The target is protein LpdD from Lactiplantibacillus plantarum. The site lies across two helical segments and the neighbouring loops, and the binder is an antibody Fv. All binding effects described here, like the structures behind them, are computed rather than measured.

Target sequence: MATFTTEQAGYQMQAILQVIGYDLLIVVTGGTNPHIGDVTTLTASTVPETVKFPSHDGRFHKDNFISERMAKRIQRYLAGSCTITAGIHVNQITKAQIAAAAPMTDDLSRQIISWLQAHPVQAEKPEYYGQDEQPR

Starting Fv: VH: EVQLVQSGAEVKKPGESLKISCKGSGYTFTEFWIGWVRQMPGKGLEWMGLINPATSDTEYSPSFQGQVTISADKSITTAYLQWSSLKASDTAMYYCARTTPGPNPIADSWGQGTLVTVSS VL: DIVMTQTPLSSPVTLGQPASISCRSSQSVQTEKGYIYLSWLQQRPGQPPRLLIYEASKRASGVPDRFSGSGAGTDFTLKISRVEAEDVGVYYCMQTLQLPETFGGGTKVEIK

Here is the predicted structure of the unmutated complex.
Amino acid sequence: MATFTTEQAGYQMQAILQVIGYDLLIVVTGGTNPHIGDVTTLTASTVPETVKFPSHDGRFHKDNFISERMAKRIQRYLAGSCTITAGIHVNQITKAQIAAAAPMTDDLSRQIISWLQAHPVQAEKPEYYGQDEQPR
Amino acid sequence: EVQLVQSGAEVKKPGESLKISCKGSGYTFTEFWIGWVRQMPGKGLEWMGLINPATSDTEYSPSFQGQVTISADKSITTAYLQWSSLKASDTAMYYCARTTPGPNPIADSWGQGTLVTVSS
Amino acid sequence: DIVMTQTPLSSPVTLGQPASISCRSSQSVQTEKGYIYLSWLQQRPGQPPRLLIYEASKRASGVPDRFSGSGAGTDFTLKISRVEAEDVGVYYCMQTLQLPETFGGGTKVEIK
């Protein structure tokens, strides 16, 4: 399990990475009221899919922006399935804090990619090279 | 067997558009990424960019960003490289390559190449 | 960008004799855990590139054992133990640790 953080515009986001075999669970939280606002699922070869959870108070949440943006950036580096949850809430969020969500997500994504490249799960998968003797 | 078959050689004039193709077979097309590589006459290899055929998401070398368009049509297992306005400096051999996904991408199968000649 | 520098530019060899090709990167292509993002490609005259070696030292399927790779960090070597006529061509190293992926300038192996 690995933890990554980023901070801009007076608030922090955190990503917790759990590896299960070739698969990843990523939990992104941030601000004053962390939660689970949505789930995005993907593999390197699938279109990411998102399920949003309803808000009890109906407040606007852009959690899917975070998880979907991260999914797009990390997708090529996935060896298996990946599940990303996001739940970011900042009380009285400013325009600067809203604008910071994208670069903060990109920073977390970069840290995750670097970590994956330093900890490859398996280098000997049959699909590695031009001697593909296993039909797909 | 895994094969990447590219479209035939092209002779073009500056300012003309062009779209060349790379058809994959012998594997599940959406499970691998397709990269494009340029080789100018008598020169080495240059990485141009990459596409995920499942999502159509692309990544470009900064040297080629805005210069070409990479696309794919997964229904016919084909990737494309496209210019809206060719320049004489685009004269080169262009290769597609299948790239493994994951932390260590490996270009494990290559197309035969498409020679593009751009001259006035 | 990670700059890949190959030497020599040309390597004329006598049939049956060894050849050795060097590749140096401007920064490490090896992670702290020891994984190496360095490949070698062969391009025979008039042919597309072909994967020879990945992860610095692992031969791709169908590549003869006269080809071997070694190295770590920023310094890598491709060796051909006994050059055959079919080994004529240009050899490229390639790194895939960072985008853009980059190639060495190539080393031409030819029979003298």

Heavy-chain residues carry the prefix H:, light-chain residues carry L:, and target residues have no prefix. Numbering is sequential along each chain and follows no antibody scheme.

In the starting model, H:W33, H:L50 and H:P105 surround the helical residue R76, which also forms a salt bridge with L:E101 and a backbone-to-backbone hydrogen bond with H:G102. The heavy-chain CDRs reach the loop from A44 to V47, while the light chain covers Q117 to P120. Each trial modifies the running best, initially this design, and is compared with it.

Trial 1 makes the change H:F32Y in CDR-H1, and predicted binding is essentially unchanged. Neither ring keeps a steady contact with the target, so the added hydroxyl appears to have no partner there. The change is not kept.

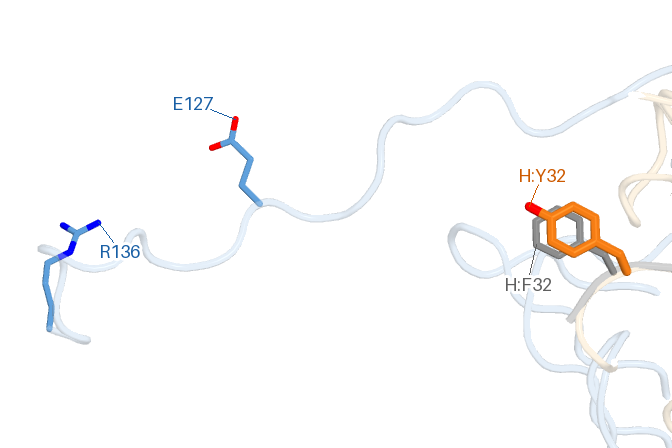
H:F32Y with E127 and R136, showing the old side chain in gray, the new one in orange and target residues in blue, as in all close-ups. In every panel, a dashed line is a polar contact in that particular model; the text follows the consensus of the predictions, so the two can differ.

Trial 2, H:T30Q in CDR-H1, is disfavored by the calculation. The threonine only grazes S45, and the glutamine variant cannot be placed reliably. So marginal a contact does not explain the loss.

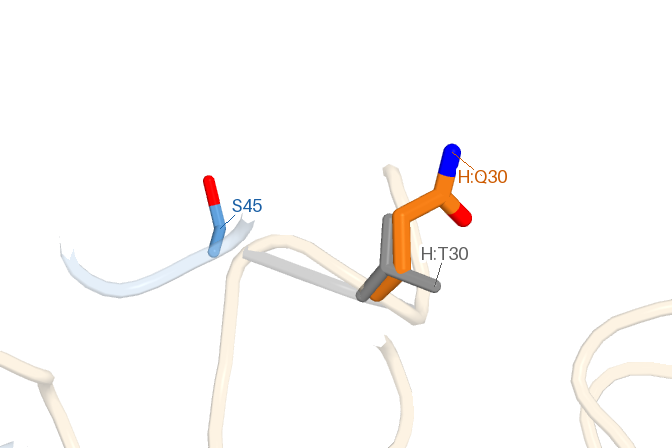
H:T30Q, shown with S45.

Trial 3 introduces L:K33H in CDR-L1, and predicted binding is improved. Lysine lies against A118 and H119, whereas histidine just brushes A118 and P120. The pose shifts, so that L:T31 meets Q117 and hydrogen-bonds to its backbone, while H:N52 loses its bond to the A44 backbone. Removing the long, charged side chain may let the loop settle more favorably. This design becomes the running best.

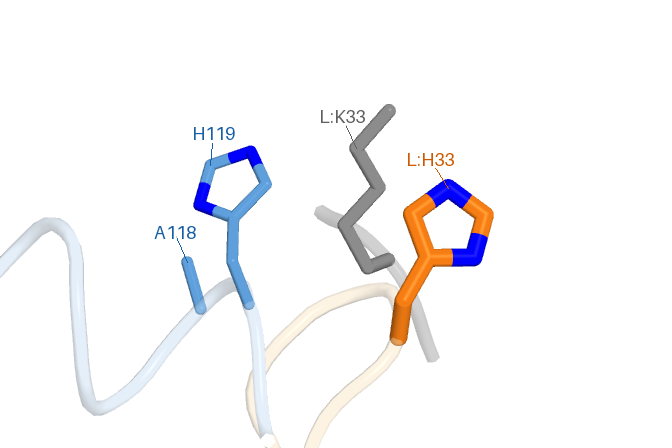
L:K33H, shown with A118 and H119.

Trial 4 combines H:N52M, H:G102M and L:Y35W, and predicted binding is greatly reduced. Beforehand, H:N52 in CDR-H2 hydrogen-bonds to Q75, H:G102 in CDR-H3 pairs with the R76 backbone, and L:Y35 in CDR-L1 rests on P120. The variant has no dependable pose. Either the lost amide or the added bulk could be responsible, and no single change can be blamed.

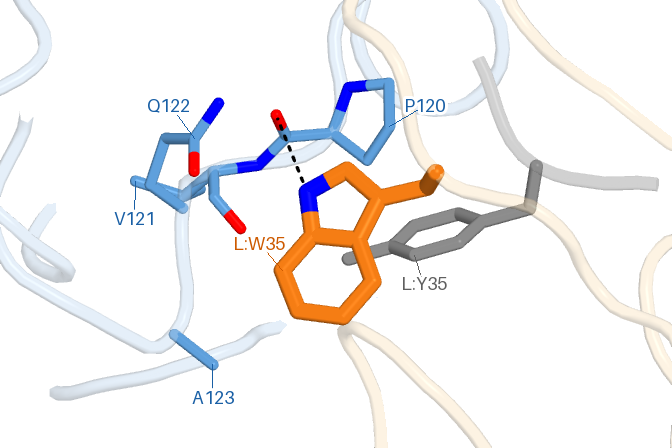
L:Y35W, shown with P120, V121, Q122 and A123.

Trial 5, L:H33G, is predicted to be harmless but brings no gain. Glycine skims A118 and P120 much as histidine does, suggesting that the ring contributes little in this pose. H:N52 and L:Y35 gain hydrogen bonds to the backbones of A44 and V121, respectively, while H:P101 leaves A44. The running best keeps histidine.

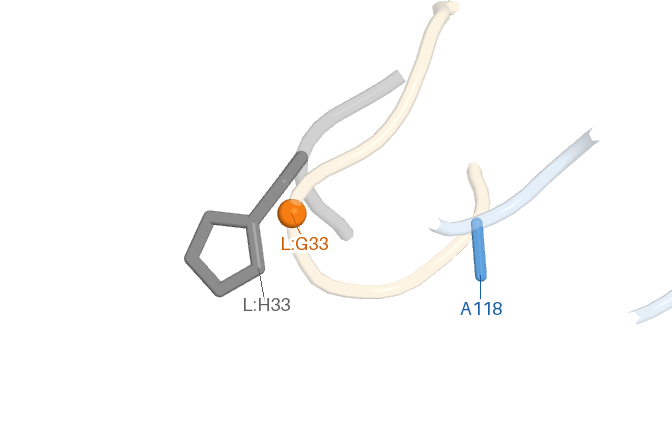
L:H33G, shown with A118.

Trial 6 joins H:P101N and H:P103R in CDR-H3 with L:L99P in CDR-L3, a set strongly disfavored by the calculation. In the running best, H:P101 sits against A44, H:P103 lightly touches Y77 and A79, and L:L99 grazes R76 and Y77. No reliable pose emerges afterwards. Because proline restricts the backbone, removing it from one loop and adding it to another may reshape both.

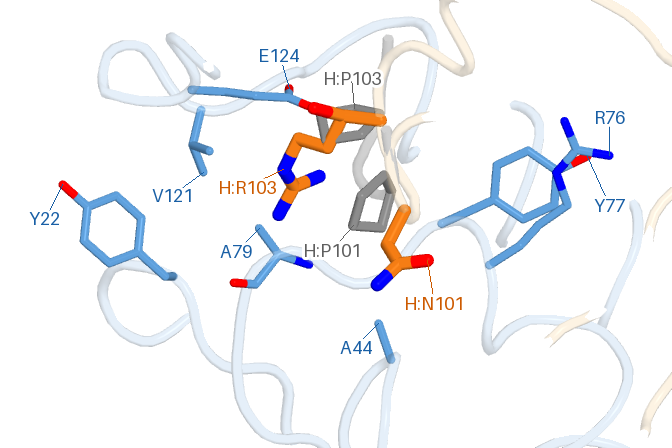
H:P103R and H:P101N with target residues including A44, R76, Y77 and A79, the old binder overlaid on the new pose.

Trial 7 makes H:G102F alone, and predicted binding is sharply reduced. Glycine forms the main-chain hydrogen bond with R76, whereas the phenylalanine variant cannot be positioned with confidence. This close approach probably leaves little room for a large side chain, which would also fit the result with methionine in trial 4.

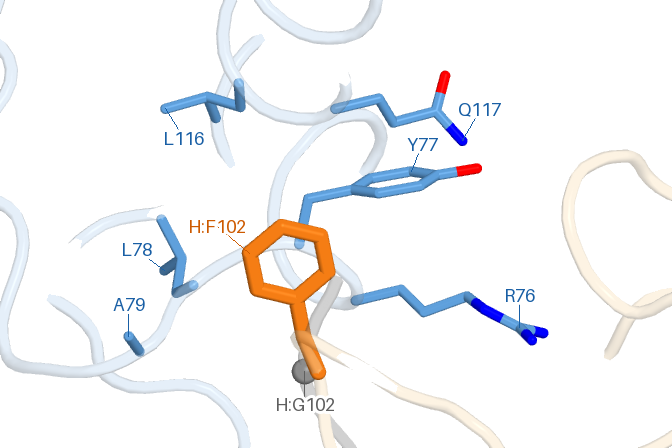
H:G102F with R76, Y77, L78, A79, L116 and Q117, the old binder overlaid on the new pose.

Trial 8, H:P105D in CDR-H3, is predicted to be very harmful. Proline lies against R76, and the aspartate variant's placement is uncertain. A carboxylate might seem a natural partner for arginine, but R76 already pairs with L:E101, and the rigid, nonpolar ring may matter more than another charge.

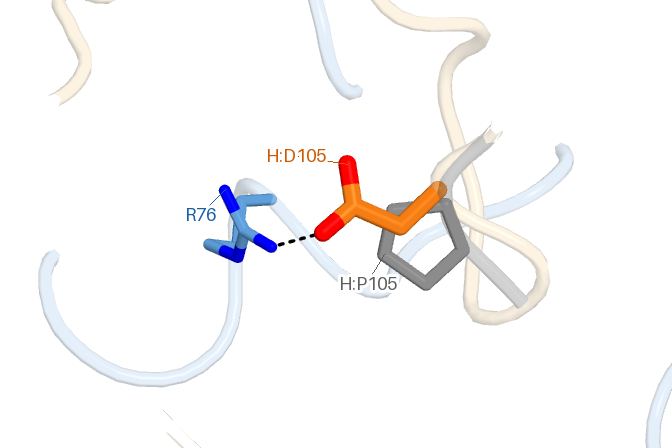
H:P105D with R76, the old binder overlaid on the new pose.

Trial 9 brings H:E31H into CDR-H1, and predicted binding is probably reduced. Both side chains contact S45, but the pose moves. L:G34 gains a main-chain hydrogen bond with A118, while H:W33 loses Q75, H:L50 loses R76 and H:T55 loses V47. The lost heavy-chain packing may outweigh the new bond.

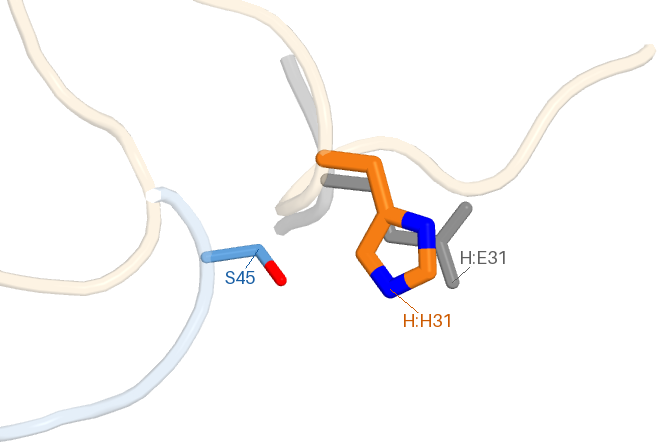
H:E31H, shown with S45.

In trial 10, H:A54L in CDR-H2 is heavily disfavored by the calculation. Alanine only just reaches S45 and V47, and the leucine variant yields no trustworthy pose. The contacts do not reveal why the larger side chain fares poorly in this design.

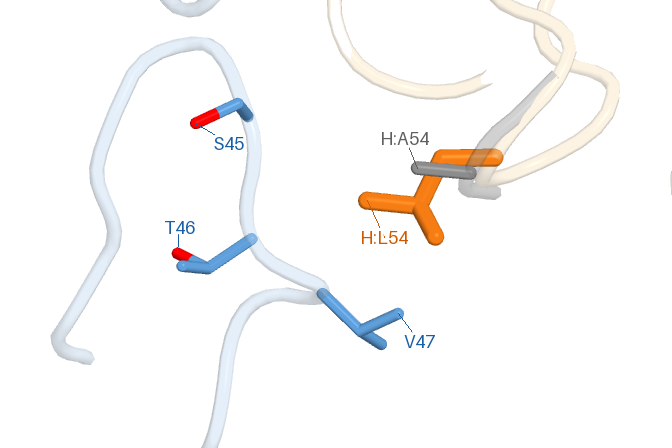
H:A54L, shown with S45, T46 and V47.

Trial 11 combines H:W33L, H:A54H and L:T31V, and predicted binding is reduced. In a shifted pose, H:L33 keeps the tryptophan's contact with R76 but not with Q75, and H:H54 hydrogen-bonds to the S45 backbone. L:V31, lacking a hydroxyl, retains A118 but gives up the bond to Q117. H:L50, H:N52 and H:P101 also lose contacts, and new bonds to Q131 apparently do not compensate. The effects of the individual changes cannot be separated.

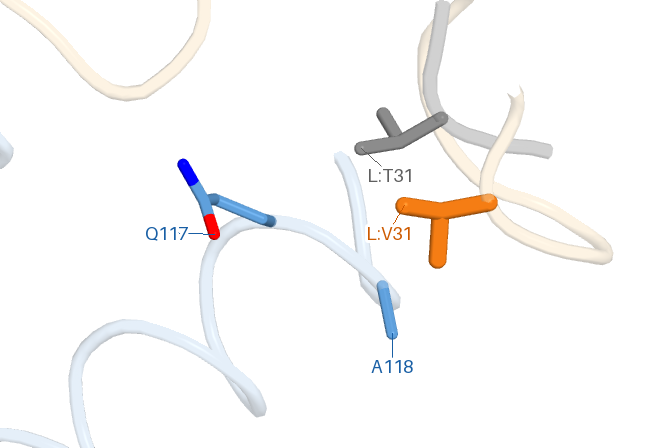
L:T31V, shown with Q117 and A118.

Trial 12, L:Y35N, is probably disfavored by the calculation. Asparagine still meets P120, but the pose shifts, breaking the hydrogen bonds from H:N52 to Q75 and from L:T31 to Q117, although H:E31 gains a salt bridge with K125. An aromatic face may hold the proline ring more steadily than a small amide does.

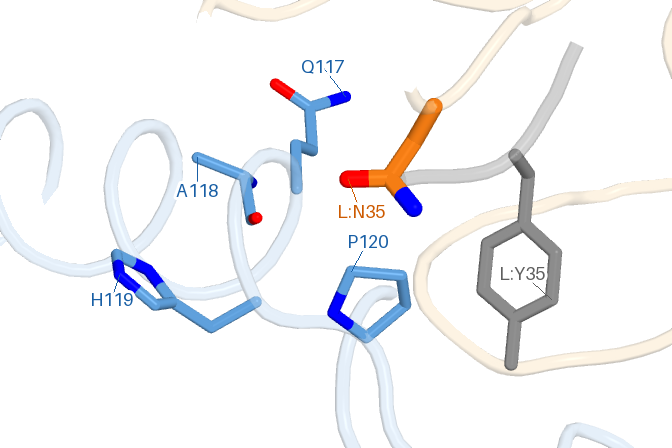
L:Y35N, shown with Q117, A118, H119 and P120.

Trial 13 places H:D57Y in CDR-H2 and leaves predicted binding about unchanged. Aspartate contacts K72, and tyrosine extends to R73 as well. The binder moves, picking up Y128, G130 and Q131 while shedding packing at Q75, R76 and V47. The exchange seems roughly even, and the change is not kept.

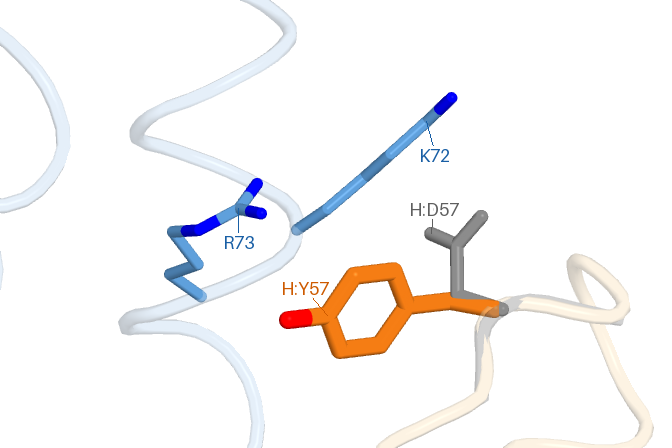
H:D57Y with K72 and R73, the old binder overlaid on the new pose.

Trial 14, H:A54V, is neither favored nor disfavored by the calculation. The branched valine fits against S45, T46 and V47, a loop that alanine hardly reaches. However, the pose shifts, adding contacts near the target's C-terminus but parting H:W33 from Q75, H:T55 from V47 and H:P105 from R76. These losses may cancel the local gain, and the running best stands.

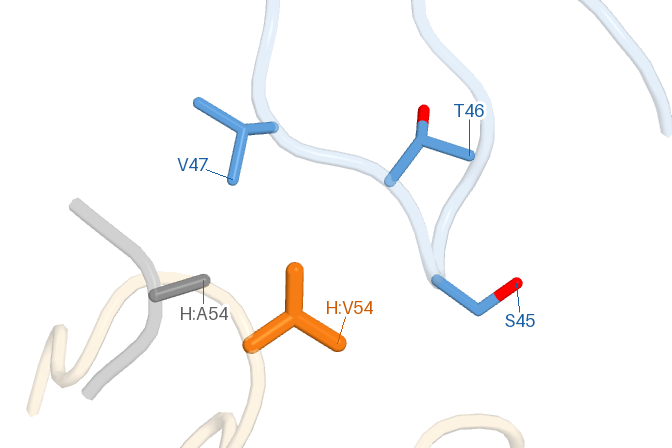
H:A54V, shown with S45, T46 and V47.

Trial 15 combines H:W33Y, H:A54V and H:P101T, and predicted binding is improved. Tyrosine gives up Q75 but keeps an aromatic ring against R76, a good match for the flat, cationic end of arginine. Valine again covers S45 to V47, and threonine takes over the proline's contact with A44. As the pose adjusts, H:T55 leaves V47, while L:H33 reaches H119 and hydrogen-bonds to the A118 backbone. Valine alone is neutral, so the gain seems to need at least one of the other changes. All three pass into the running best.

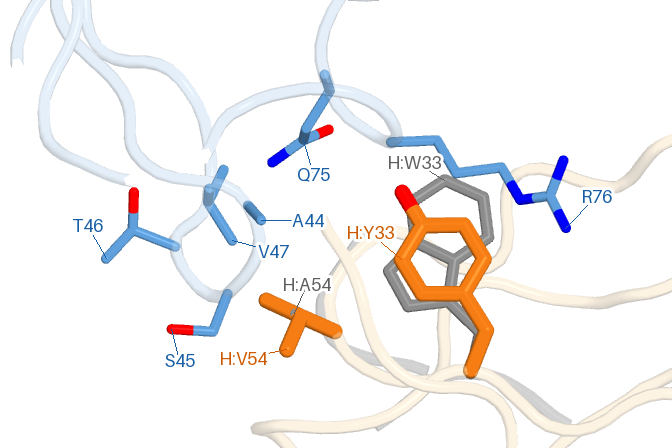
H:W33Y and H:A54V, shown with A44 to V47, Q75 and R76.

Trial 16, comprising H:P105L, L:Y35F and L:L99I, is predicted to be harmful. H:L105 makes less contact with R76 than proline does, L:I99 makes more than leucine does, and L:F35 adds Q122 while keeping P120. Hydrogen bonds form to A44 and S45, but H:L50 loses R76, H:N52 loses Q75 and H:V54 loses V47. Disturbed packing around R76 is a plausible cause, though no change is isolated.

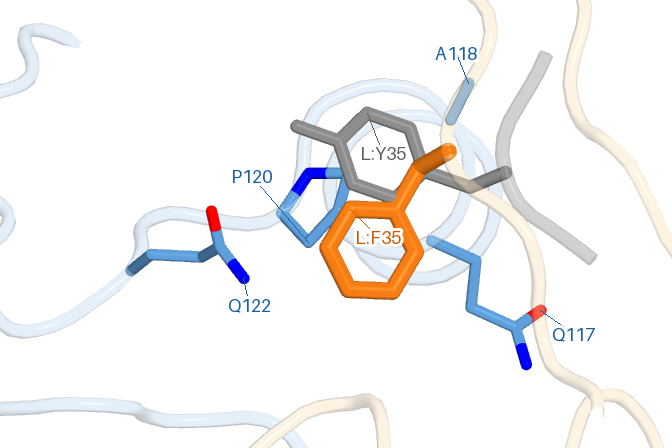
L:Y35F, shown with Q117, A118, P120 and Q122.

Trial 17, L:H33T, is predicted to be helpful. Threonine preserves the histidine's hydrogen bond to the A118 backbone and its contacts with A118 and H119, and L:Y35 now reaches A118 too. The compact polar side chain may do the same job while giving its neighbour room. The change is carried forward.

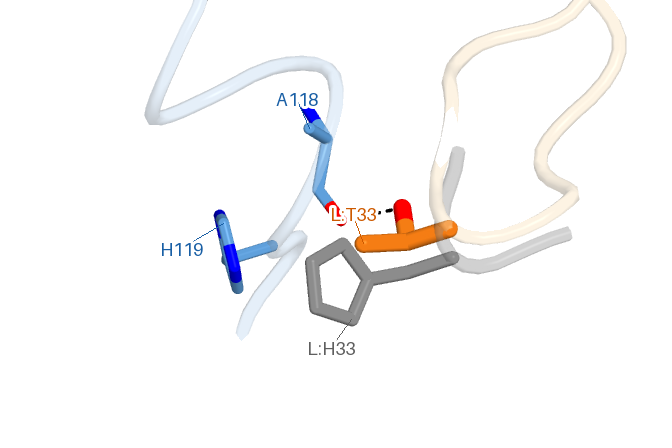
L:H33T, shown with A118 and H119.

Trial 18 makes H:V54L, with predicted binding largely unchanged. Leucine covers S45, T46 and V47 as valine does, and new contacts of H:E31 with S45 and H:T101 with R76 bring no clear benefit, so valine stays. The contrast with trial 10 suggests that tolerance of leucine depends on the surrounding residues and the pose.

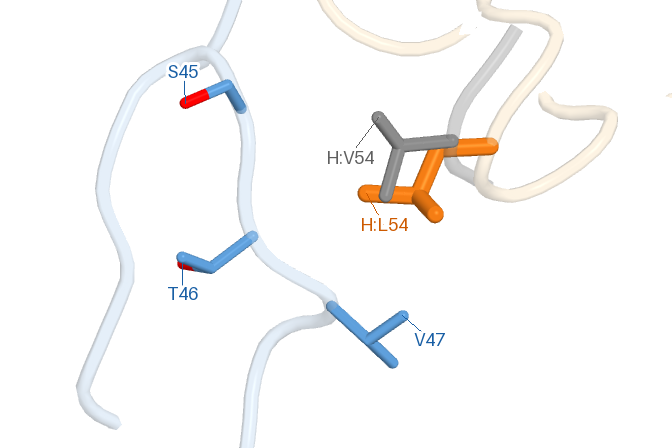
H:V54L, shown with S45, T46 and V47.

The best design overall comes from trial 17 and differs from the start by H:W33Y, H:A54V, H:P101T and L:K33T. Its predicted binding is greatly improved over the start, and its interface is modelled with moderate confidence.

Final Fv: VH: EVQLVQSGAEVKKPGESLKISCKGSGYTFTEFYIGWVRQMPGKGLEWMGLINPVTSDTEYSPSFQGQVTISADKSITTAYLQWSSLKASDTAMYYCARTTTGPNPIADSWGQGTLVTVSS VL: DIVMTQTPLSSPVTLGQPASISCRSSQSVQTETGYIYLSWLQQRPGQPPRLLIYEASKRASGVPDRFSGSGAGTDFTLKISRVEAEDVGVYYCMQTLQLPETFGGGTKVEIK

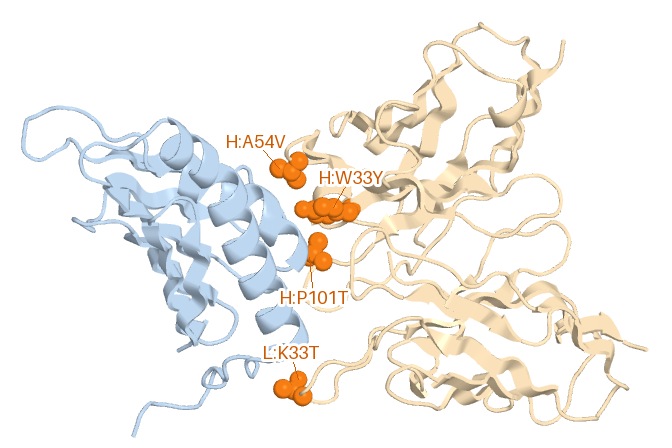
The final complex, with the target in pale blue, the binder in pale orange and side chains that differ from the start as orange spheres.

The predictions favor a binder that encloses R76, with an aromatic ring at H:33, leucine at H:50, proline at H:105, glycine at H:102 for the backbone bond, and glutamate at L:101 for the salt bridge. Next to these, the H:N52 amide bonds to Q75. Along Q117 to P120, they favor small polar residues at L:31 and especially L:33, and probably an aromatic ring at L:35, with L:Y37 and the L:L97 backbone bonding to Q117. The roles of H:L50, L:Y37, L:L97 and L:E101 rest on modelled contacts alone. The loop from A44 to V47 is served by valine at H:54 and threonine at H:101, favored as a set with H:Y33.

The calculations argue against bulk at H:102, replacing the proline at H:105, glutamine at H:30 and lysine at L:33, and they accept leucine at H:54 in only one of the settings tried. They give no reward for peripheral contacts gained at the expense of those around Q75 and R76.